Mutating an antibody Fv against a Thermosipho archease

The target is an archease domain-containing protein from Thermosipho, possibly a single domain of it: MYREIDHTADIAFEIVNDTFLGLLEDILKIIHDTYKVENINCNIAKVQEYDIKENEDGVFDIVNDWIAAIELGYFPVKIEKDKKYKTTFCSYSKIEGETFKALTYHNLKIEKKANKLSIKVVFDI

The starting design is an antibody Fv: VH: QVQLVQSGAEVKKPGASVKVSCKAFGMSNTWALIHWVRQAPGQGLEWVGWINMNSGETNYAQKFQGRVTMTRDTSISTAYMELSRLRSDDTAVYYCARSFTQILVLVIWGQGTMVTVSS VL: DIQMTQSPSSVSASVGDRVTIACRASESIDDELNWYQQRPGKAPQLLIYAASNLLSGVPSRFSGSGSGTDFTLTINSLQPEDFATYYCQQNYTSPVTFGGGTKLEIK

Backbone model:
Amino acid sequence: MYREIDHTADIAFEIVNDTFLGLLEDILKIIHDTYKVENINCNIAKVQEYDIKENEDGVFDIVNDWIAAIELGYFPVKIEKDKKYKTTFCSYSKIEGETFKALTYHNLKIEKKANKLSIKVVFDI
Amino acid sequence: QVQLVQSGAEVKKPGASVKVSCKAFGMSNTWALIHWVRQAPGQGLEWVGWINMNSGETNYAQKFQGRVTMTRDTSISTAYMELSRLRSDDTAVYYCARSFTQILVLVIWGQGTMVTVSS
Amino acid sequence: DIQMTQSPSSVSASVGDRVTIACRASESIDDELNWYQQRPGKAPQLLIYAASNLLSGVPSRFSGSGSGTDFTLTINSLQPEDFATYYCQQNYTSPVTFGGGTKLEIK
């Protein structure tokens, strides 16, 4: 038996990884697995660079940028770090799955546990 | 909510300079382009240029080259546009707007700043 | 620079009417055309991107079509809040350029 609570729909994930980049890569995977977009086309890819601190604000900013770009027809396919963080976006034709309205600040905190980083992310849907 | 809030109206004489500010709230501008777009009374929209908030790189419309300077202060998420050697046909509402660096769709707009140039 | 031409420059219509606004680019811009609504005394707001895609939260009575050089914005069953000025804008090349606008007035 299970129950739905709250009229405002939220969905939450807990993520554990060795690195800050790894946390972002896992969040990107959540977005890919949730949205299930079709016909990703990377012939003319778009790039967004970020000069962020490796903290909760950096996660909030980058992930909400991803959500905003999807609204404009561009899906994030890769997050990488050189000197700065960089997202590569490609066009797509259609969303088959569900979408997020935003990543919220609700309980957004990075914790260190046994040489690993963890974060809880809460999306409005 | 992401918002862009601009500085207040300005009245200037010909030959003066004006500096308009555009501050972001709710989300940092540190990776975005801030565009400046003006609208003379009863006229359409005219692109002035953009500044990359991350790098400080600028791109100006040819018409404004040599008279416009765009700057930013990332510590307060604020962009600035300065227009020099003002003339009466610079009278306009000046908007700032935000885009991604390679997706030049102007999604978030400031409220506009009226600049009046008169003797 | 890519010149954008809108027509008509103004149109009068009644609540409930269907209105179509045209935008023409001086050269092909594929589908990289956006539509903005500007209410009197307000900043522009994005309605449509990439010729035909409604921004989230935009009413379904708005639609866009076209590719290449010829584009249209259609408003079905006009509402009182739709009386505004509409601008097209290309983002195919720098500098971005706007059409001259179409003022939609109540009849």

Residues are numbered sequentially along each chain, and VH or VL marks those of the antibody. All the structures and binding effects here come from computation, not from measurement.

The starting design sits across a target helix and a neighboring strand. In CDR-H3, VH F100 lies against target Q48, D65, A68, A69 and L72. VH T101, Q102 and I103 follow the strand at target K46 to Q48, while VH V105 and V107 meet target L72. From CDR-H1, VH M27 touches target D61 and N64, and VH W31 covers target Q48, Y50 and D65. VH N54 hydrogen-bonds to target K84, and VL Y49 rests at the end of the helix.

1. The framework mutation VL Y49R is a predicted improvement on the starting design. The tyrosine lies against target E71, L72 and G73 and hydrogen-bonds to the backbone of E71. Arginine bonds to the backbones of both E71 and L72, and its positive charge plausibly suits the exposed carbonyls where a helix ends. Elsewhere, VH R98 gains a salt bridge to target D65, VH W31 reaches target I52, and VH I103 reaches target L72. This mutant becomes the parent sequence.

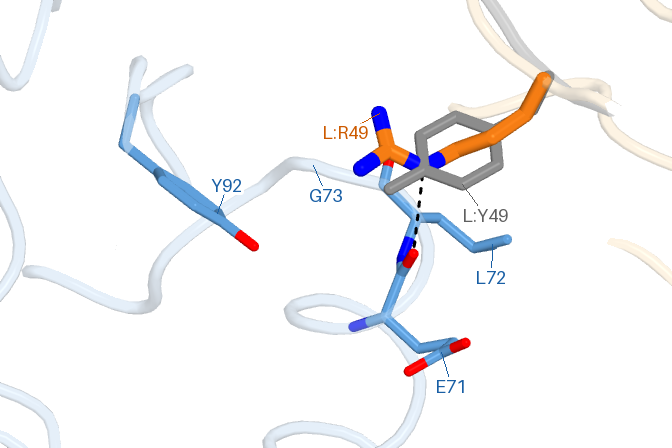
VL Y49R, with the old side chain in gray, the new one in orange, and target E71, L72, G73 and Y92 in blue. These views use one predicted model apiece and draw its polar contacts as dashes; the text counts only contacts that most of the models share.

2. Should VH F100N/VL R49M be adopted, the target is expected to be held far more weakly. A small polar amide replaces the ring lying on target A68, A69 and L72, and the methionine side chain cannot donate arginine's hydrogen bonds. The mutant cannot be placed reliably on the target, and either mutation or both could be responsible. Neither is kept.

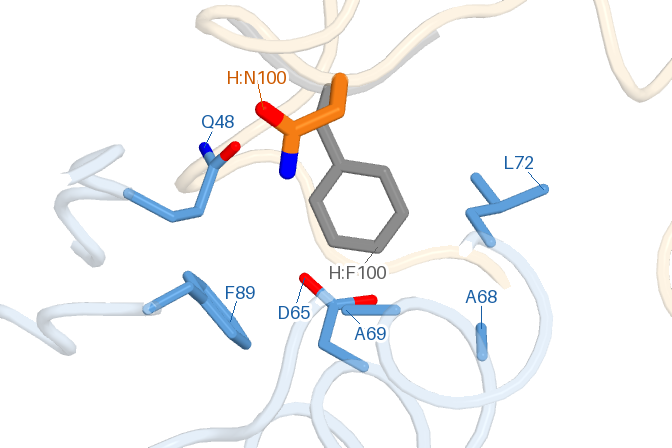
VH F100N laid onto the earlier design's pose, beside target Q48, D65, A68, A69, L72 and F89.

3. As far as predicted binding goes, VH V107Y/VL S56M is beneficial. VH 107 touches target L72 before and after, and VL 56 keeps its backbone hydrogen bond to target E71, while VH I103 loses touch with target L72. The larger tyrosine may cover the leucine better, although this pairing cannot show which mutation helps. Both join the parent sequence.

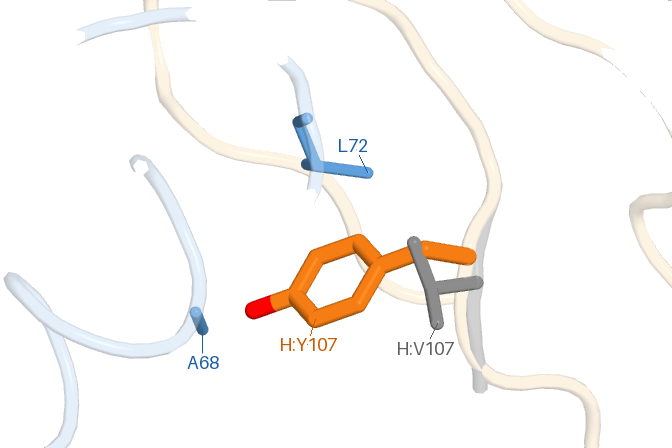
VH V107Y with target A68 and L72.

4. For VH N29Y/VL M56K, the computed verdict is neutral. VH Y29 retains the backbone hydrogen bond to target D61, adds contacts with target I52, K53 and D57, and bonds to the K53 backbone. VL K56 leans on target E71 but lacks the earlier backbone hydrogen bond. The effects may cancel, or both may be small. The extra contacts bring no net gain, so the parent sequence stays.

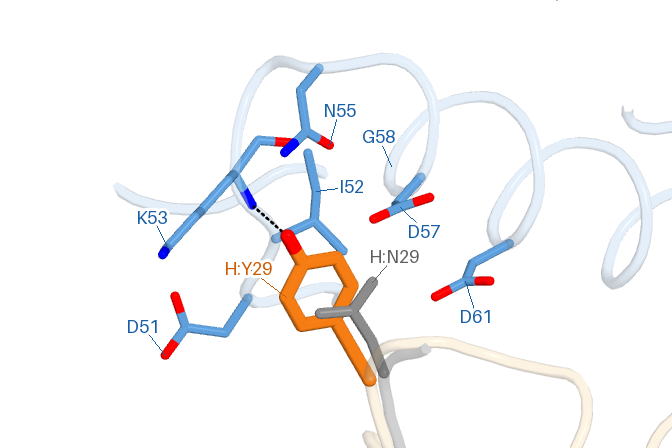
VH N29Y among target residues including I52, K53, D57 and D61.

5. VH Y107L is a predicted regression from the parent sequence. Leucine still meets target L72, and VH I103 even regains its contact there, so the contacts do not explain the drop. A broad aromatic ring may simply cover this spot better than a branched side chain. The tyrosine stays.

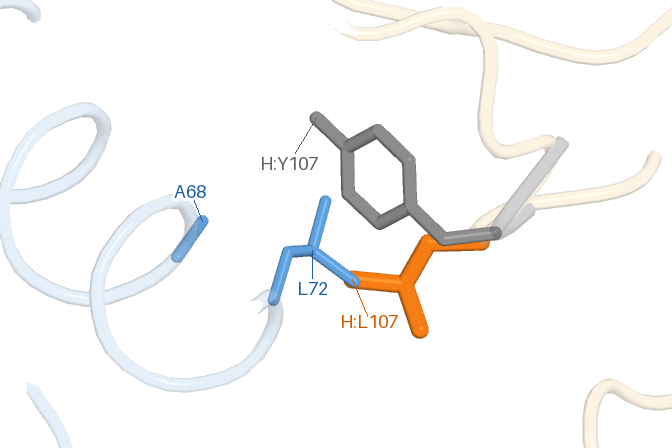
VH Y107L beside target A68 and L72.

6. With VH I103F, the modelled hold on the target is far weaker. Isoleucine fits against target K46 and Y74, whose hydrocarbon stem and ring can both accommodate a nonpolar neighbor. With phenylalanine, no dependable binding arrangement emerges. The rigid ring may be the wrong shape for this space, and it is not kept.

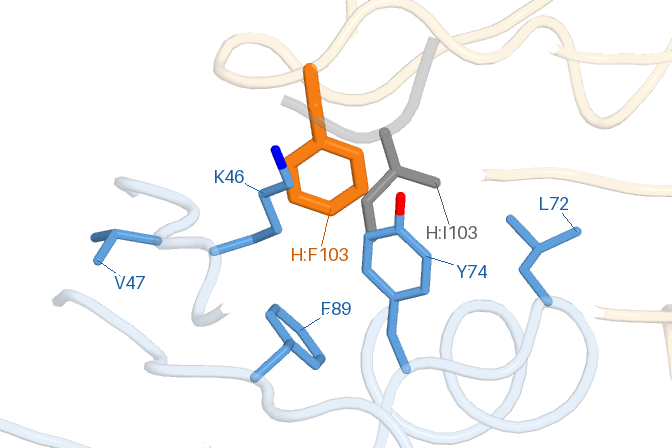
VH I103F with target K46, V47, L72, Y74 and F89.

7. In terms of predicted binding, VH W31Y/N54T is neutral. In the parent sequence, the tryptophan spans target Q48, Y50, I52, D61 and D65 and hydrogen-bonds to D65. Tyrosine keeps the Y50 and D61 contacts and makes a backbone hydrogen bond to Q48. VH 54 only grazes target K84 as either residue. A smaller aromatic seems adequate at VH 31, at least in this pairing, but the parent sequence is unchanged.

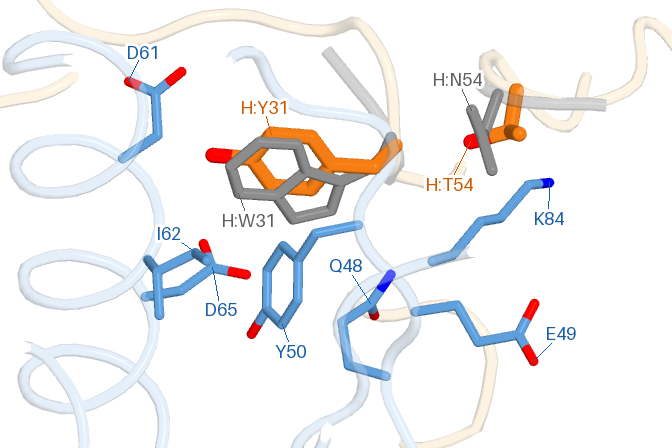
VH W31Y/N54T among target residues including Q48, Y50, D61, D65 and K84.

8. The computed verdict on VH S28N is neutral. Serine's contact with target D57 disappears, while the backbone hydrogen bond to target D61 survives. That suggests the position works mainly through its main chain, which both residues share. Serine is retained.

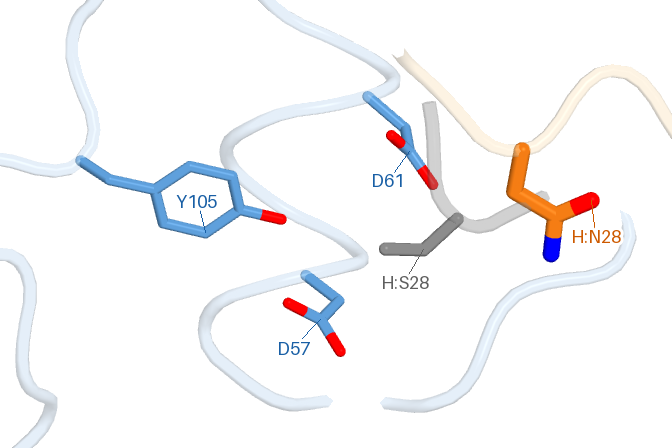
VH S28N with target D57, D61 and Y105.

9. VH W31N is a predicted step back from the parent sequence. Asparagine touches target Y50 and makes hydrogen bonds with target Q48 and the backbone of D51, but gives up tryptophan's contacts with I52, D61 and D65. Since tyrosine is tolerated in mutant 7, the likely lesson is that this patch favors an aromatic face, for which new polar bonds are a poor substitute. Tryptophan stays.

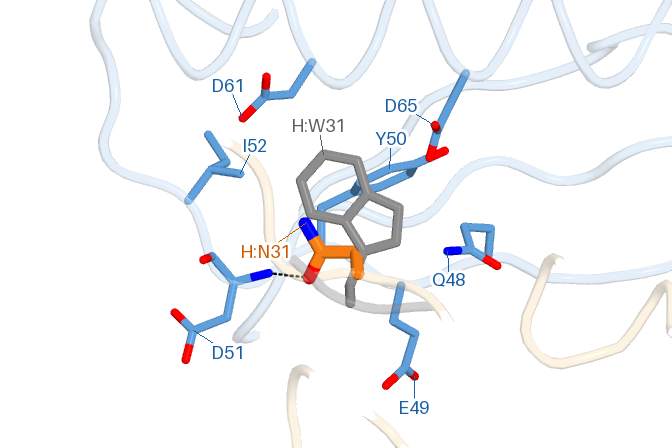
VH W31N among target residues including Q48, Y50, D51, I52, D61 and D65.

10. Should VH I103L be adopted, the target is predicted to be held far more weakly. Leucine matches isoleucine in size and is similarly nonpolar, yet the mutant finds no convincing position on the target. Taken with the phenylalanine result, this suggests that the fit against target K46 and Y74, or the shape of the loop itself, depends on isoleucine's branch next to the backbone. Isoleucine remains.

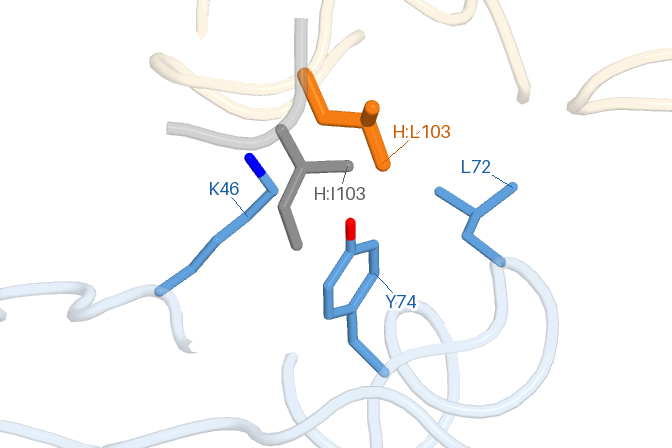
VH I103L with target K46, L72 and Y74.

11. As far as modelled binding goes, VH F100L is strongly detrimental. Leucine keeps the nonpolar contacts with target A68, A69 and L72 but no longer reaches Q48 or D65. The salt bridge from VH R98 to target D65 also goes, as do the backbone hydrogen bonds from VH T101 to target Q48 and from VL M56 to target E71. New contacts of VH T30 with target D61 and VH I103 with target L72 do not compensate. Phenylalanine appears to seat the surrounding interface by bridging helix and strand, and it stays.

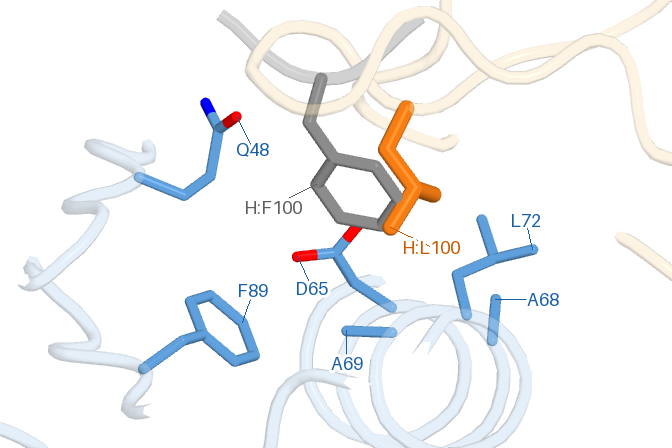
VH F100L with target Q48, D65, A68, A69, L72 and F89.

12. For VH F100Y/Y107N, the predicted verdict is a large loss. The mutant has no trustworthy placement, so its new contacts are unknown. Tyrosine may force a hydroxyl into a closely fitted site around target A68 and A69, while asparagine removes the ring that meets target L72. The two effects cannot be separated, and neither mutation is carried forward.

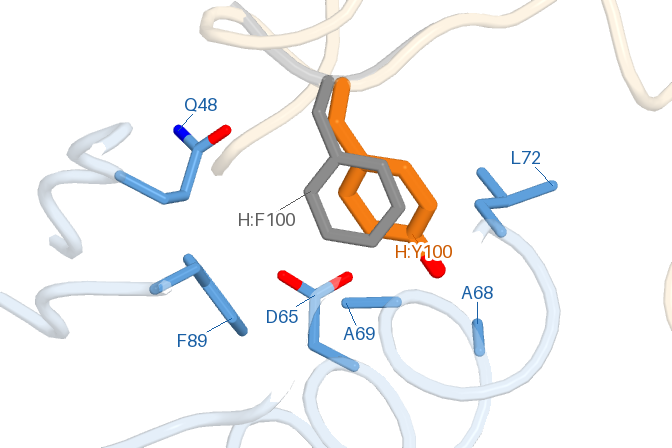
VH F100Y laid onto the earlier design's pose, with target Q48, D65, A68, A69, L72 and F89.

13. VH N29L is a computed regression from the parent sequence. Asparagine makes a backbone hydrogen bond to target D61, whereas leucine has no lasting contact with the target. Tyrosine preserves that bond in mutant 4, so bulk alone is an unlikely cause. Leucine may instead shift how the loop presents its backbone. Asparagine is kept.

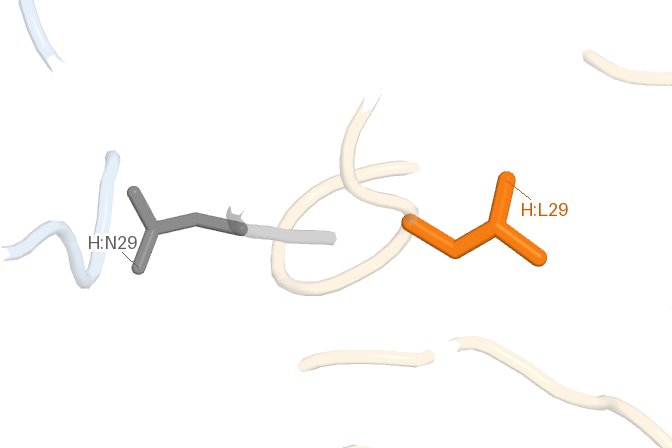
VH N29L, with the old binder laid onto the new pose and no target residue near enough to draw.

14. With VL E32K/M56S, the target is expected to be held more weakly. The antibody takes up a different pose, in which VL S56 hydrogen-bonds to target D57 and the earlier bond to target E71 is gone. VL K32 just brushes target D124, where the glutamate had no stable contact at all. Serine at VL 56 is compatible with the E71 bond in mutant 1, which casts suspicion on the charge reversal, though that is not tested alone. The parent sequence stands.

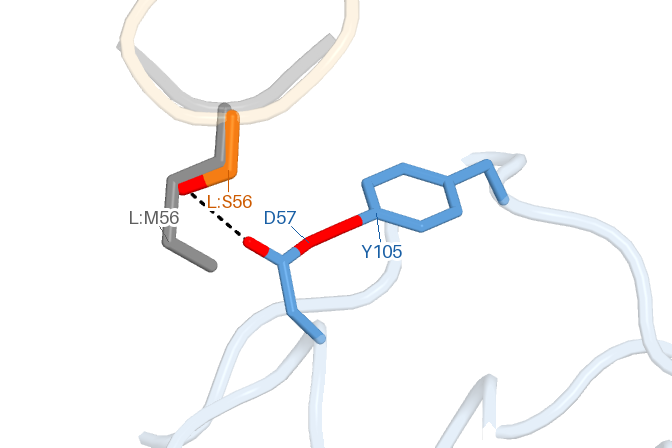
VL M56S, with the old binder laid onto the new pose, beside target D57 and Y105.

15. For predicted binding, VH V105I is beneficial. Both residues lie against target L72, so the gain involves no new partner. Isoleucine keeps valine's branch near the backbone and adds one carbon, which plausibly fills the space beside the leucine more snugly. The mutation enters the parent sequence.

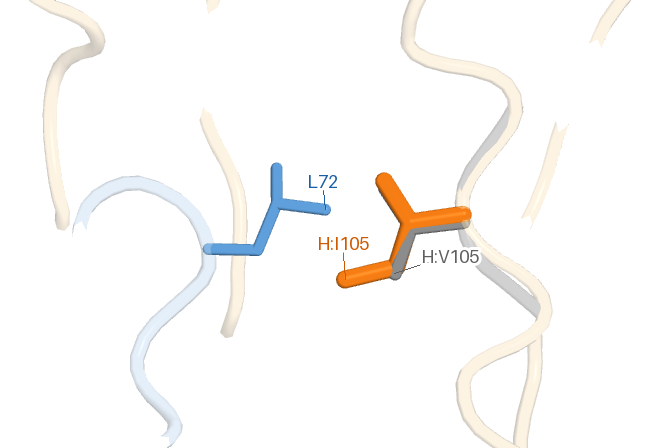
VH V105I beside target L72.

16. The computed verdict on VH N54D/I103F is a large loss. In the parent sequence, VH N54 hydrogen-bonds to target K84 and VH I103 fits against target K46 and Y74. Aspartate could in principle pair with K84, but the mutant yields no reliable complex to inspect. VH I103F alone does similar harm in mutant 6, so it is the probable cause, and the aspartate's effect is unknown. Neither is kept.

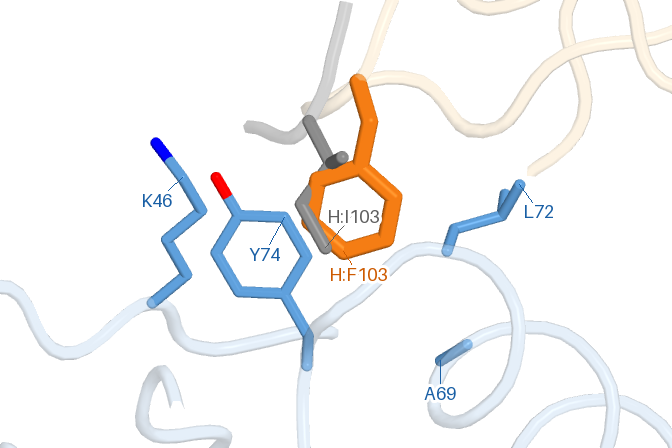
VH I103F with target K46, A69, L72 and Y74.

The best design overall is mutant 15, which carries VH V105I/V107Y and VL Y49R/S56M. It is predicted to bind far better than the starting design, and its interface is modelled with confidence.

Its sequence is: VH: QVQLVQSGAEVKKPGASVKVSCKAFGMSNTWALIHWVRQAPGQGLEWVGWINMNSGETNYAQKFQGRVTMTRDTSISTAYMELSRLRSDDTAVYYCARSFTQILILYIWGQGTMVTVSS VL: DIQMTQSPSSVSASVGDRVTIACRASESIDDELNWYQQRPGKAPQLLIRAASNLLMGVPSRFSGSGSGTDFTLTINSLQPEDFATYYCQQNYTSPVTFGGGTKLEIK

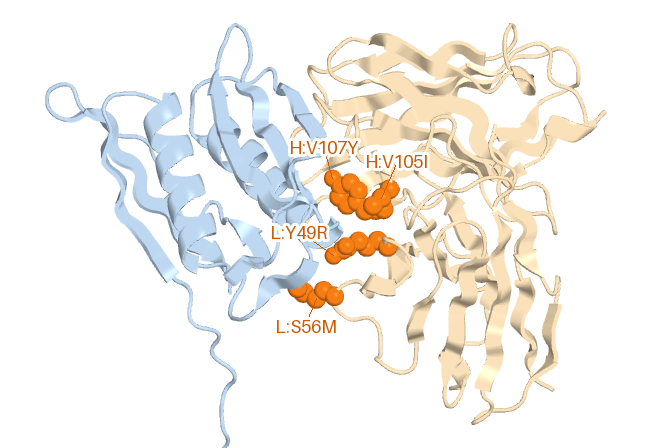
The whole final complex, with the target in pale blue, the binder in pale orange, and the side chains that differ from the start as orange spheres.

What does this target want from a binder? The predictions favor a closely fitted nonpolar core, with phenylalanine at VH 100 spanning target Q48 and the helix, and isoleucine at VH 103 against target K46 and Y74. Around target L72, they favor isoleucine over valine at VH 105 and tyrosine over leucine at VH 107. VH 31 does best with an aromatic ring over target Y50 and D61.

Polar contacts frame that core. Arginine is favored at VL 49, where it bonds to the backbone of target E71 and L72, and VH R98 pairs with target D65. Backbone hydrogen bonds run from VH S28 to target D61, VH T101 to target Q48, and VL M56 to target E71, with some apparent freedom of side chain at VH 28 and VL 56.

The predictions argue against a small polar residue at VH 31, leucine at VH 29, and the pair VL E32K/M56S. Above all, they argue against disturbing VH F100 or VH I103, where even a conservative-looking change to leucine carries a large predicted cost.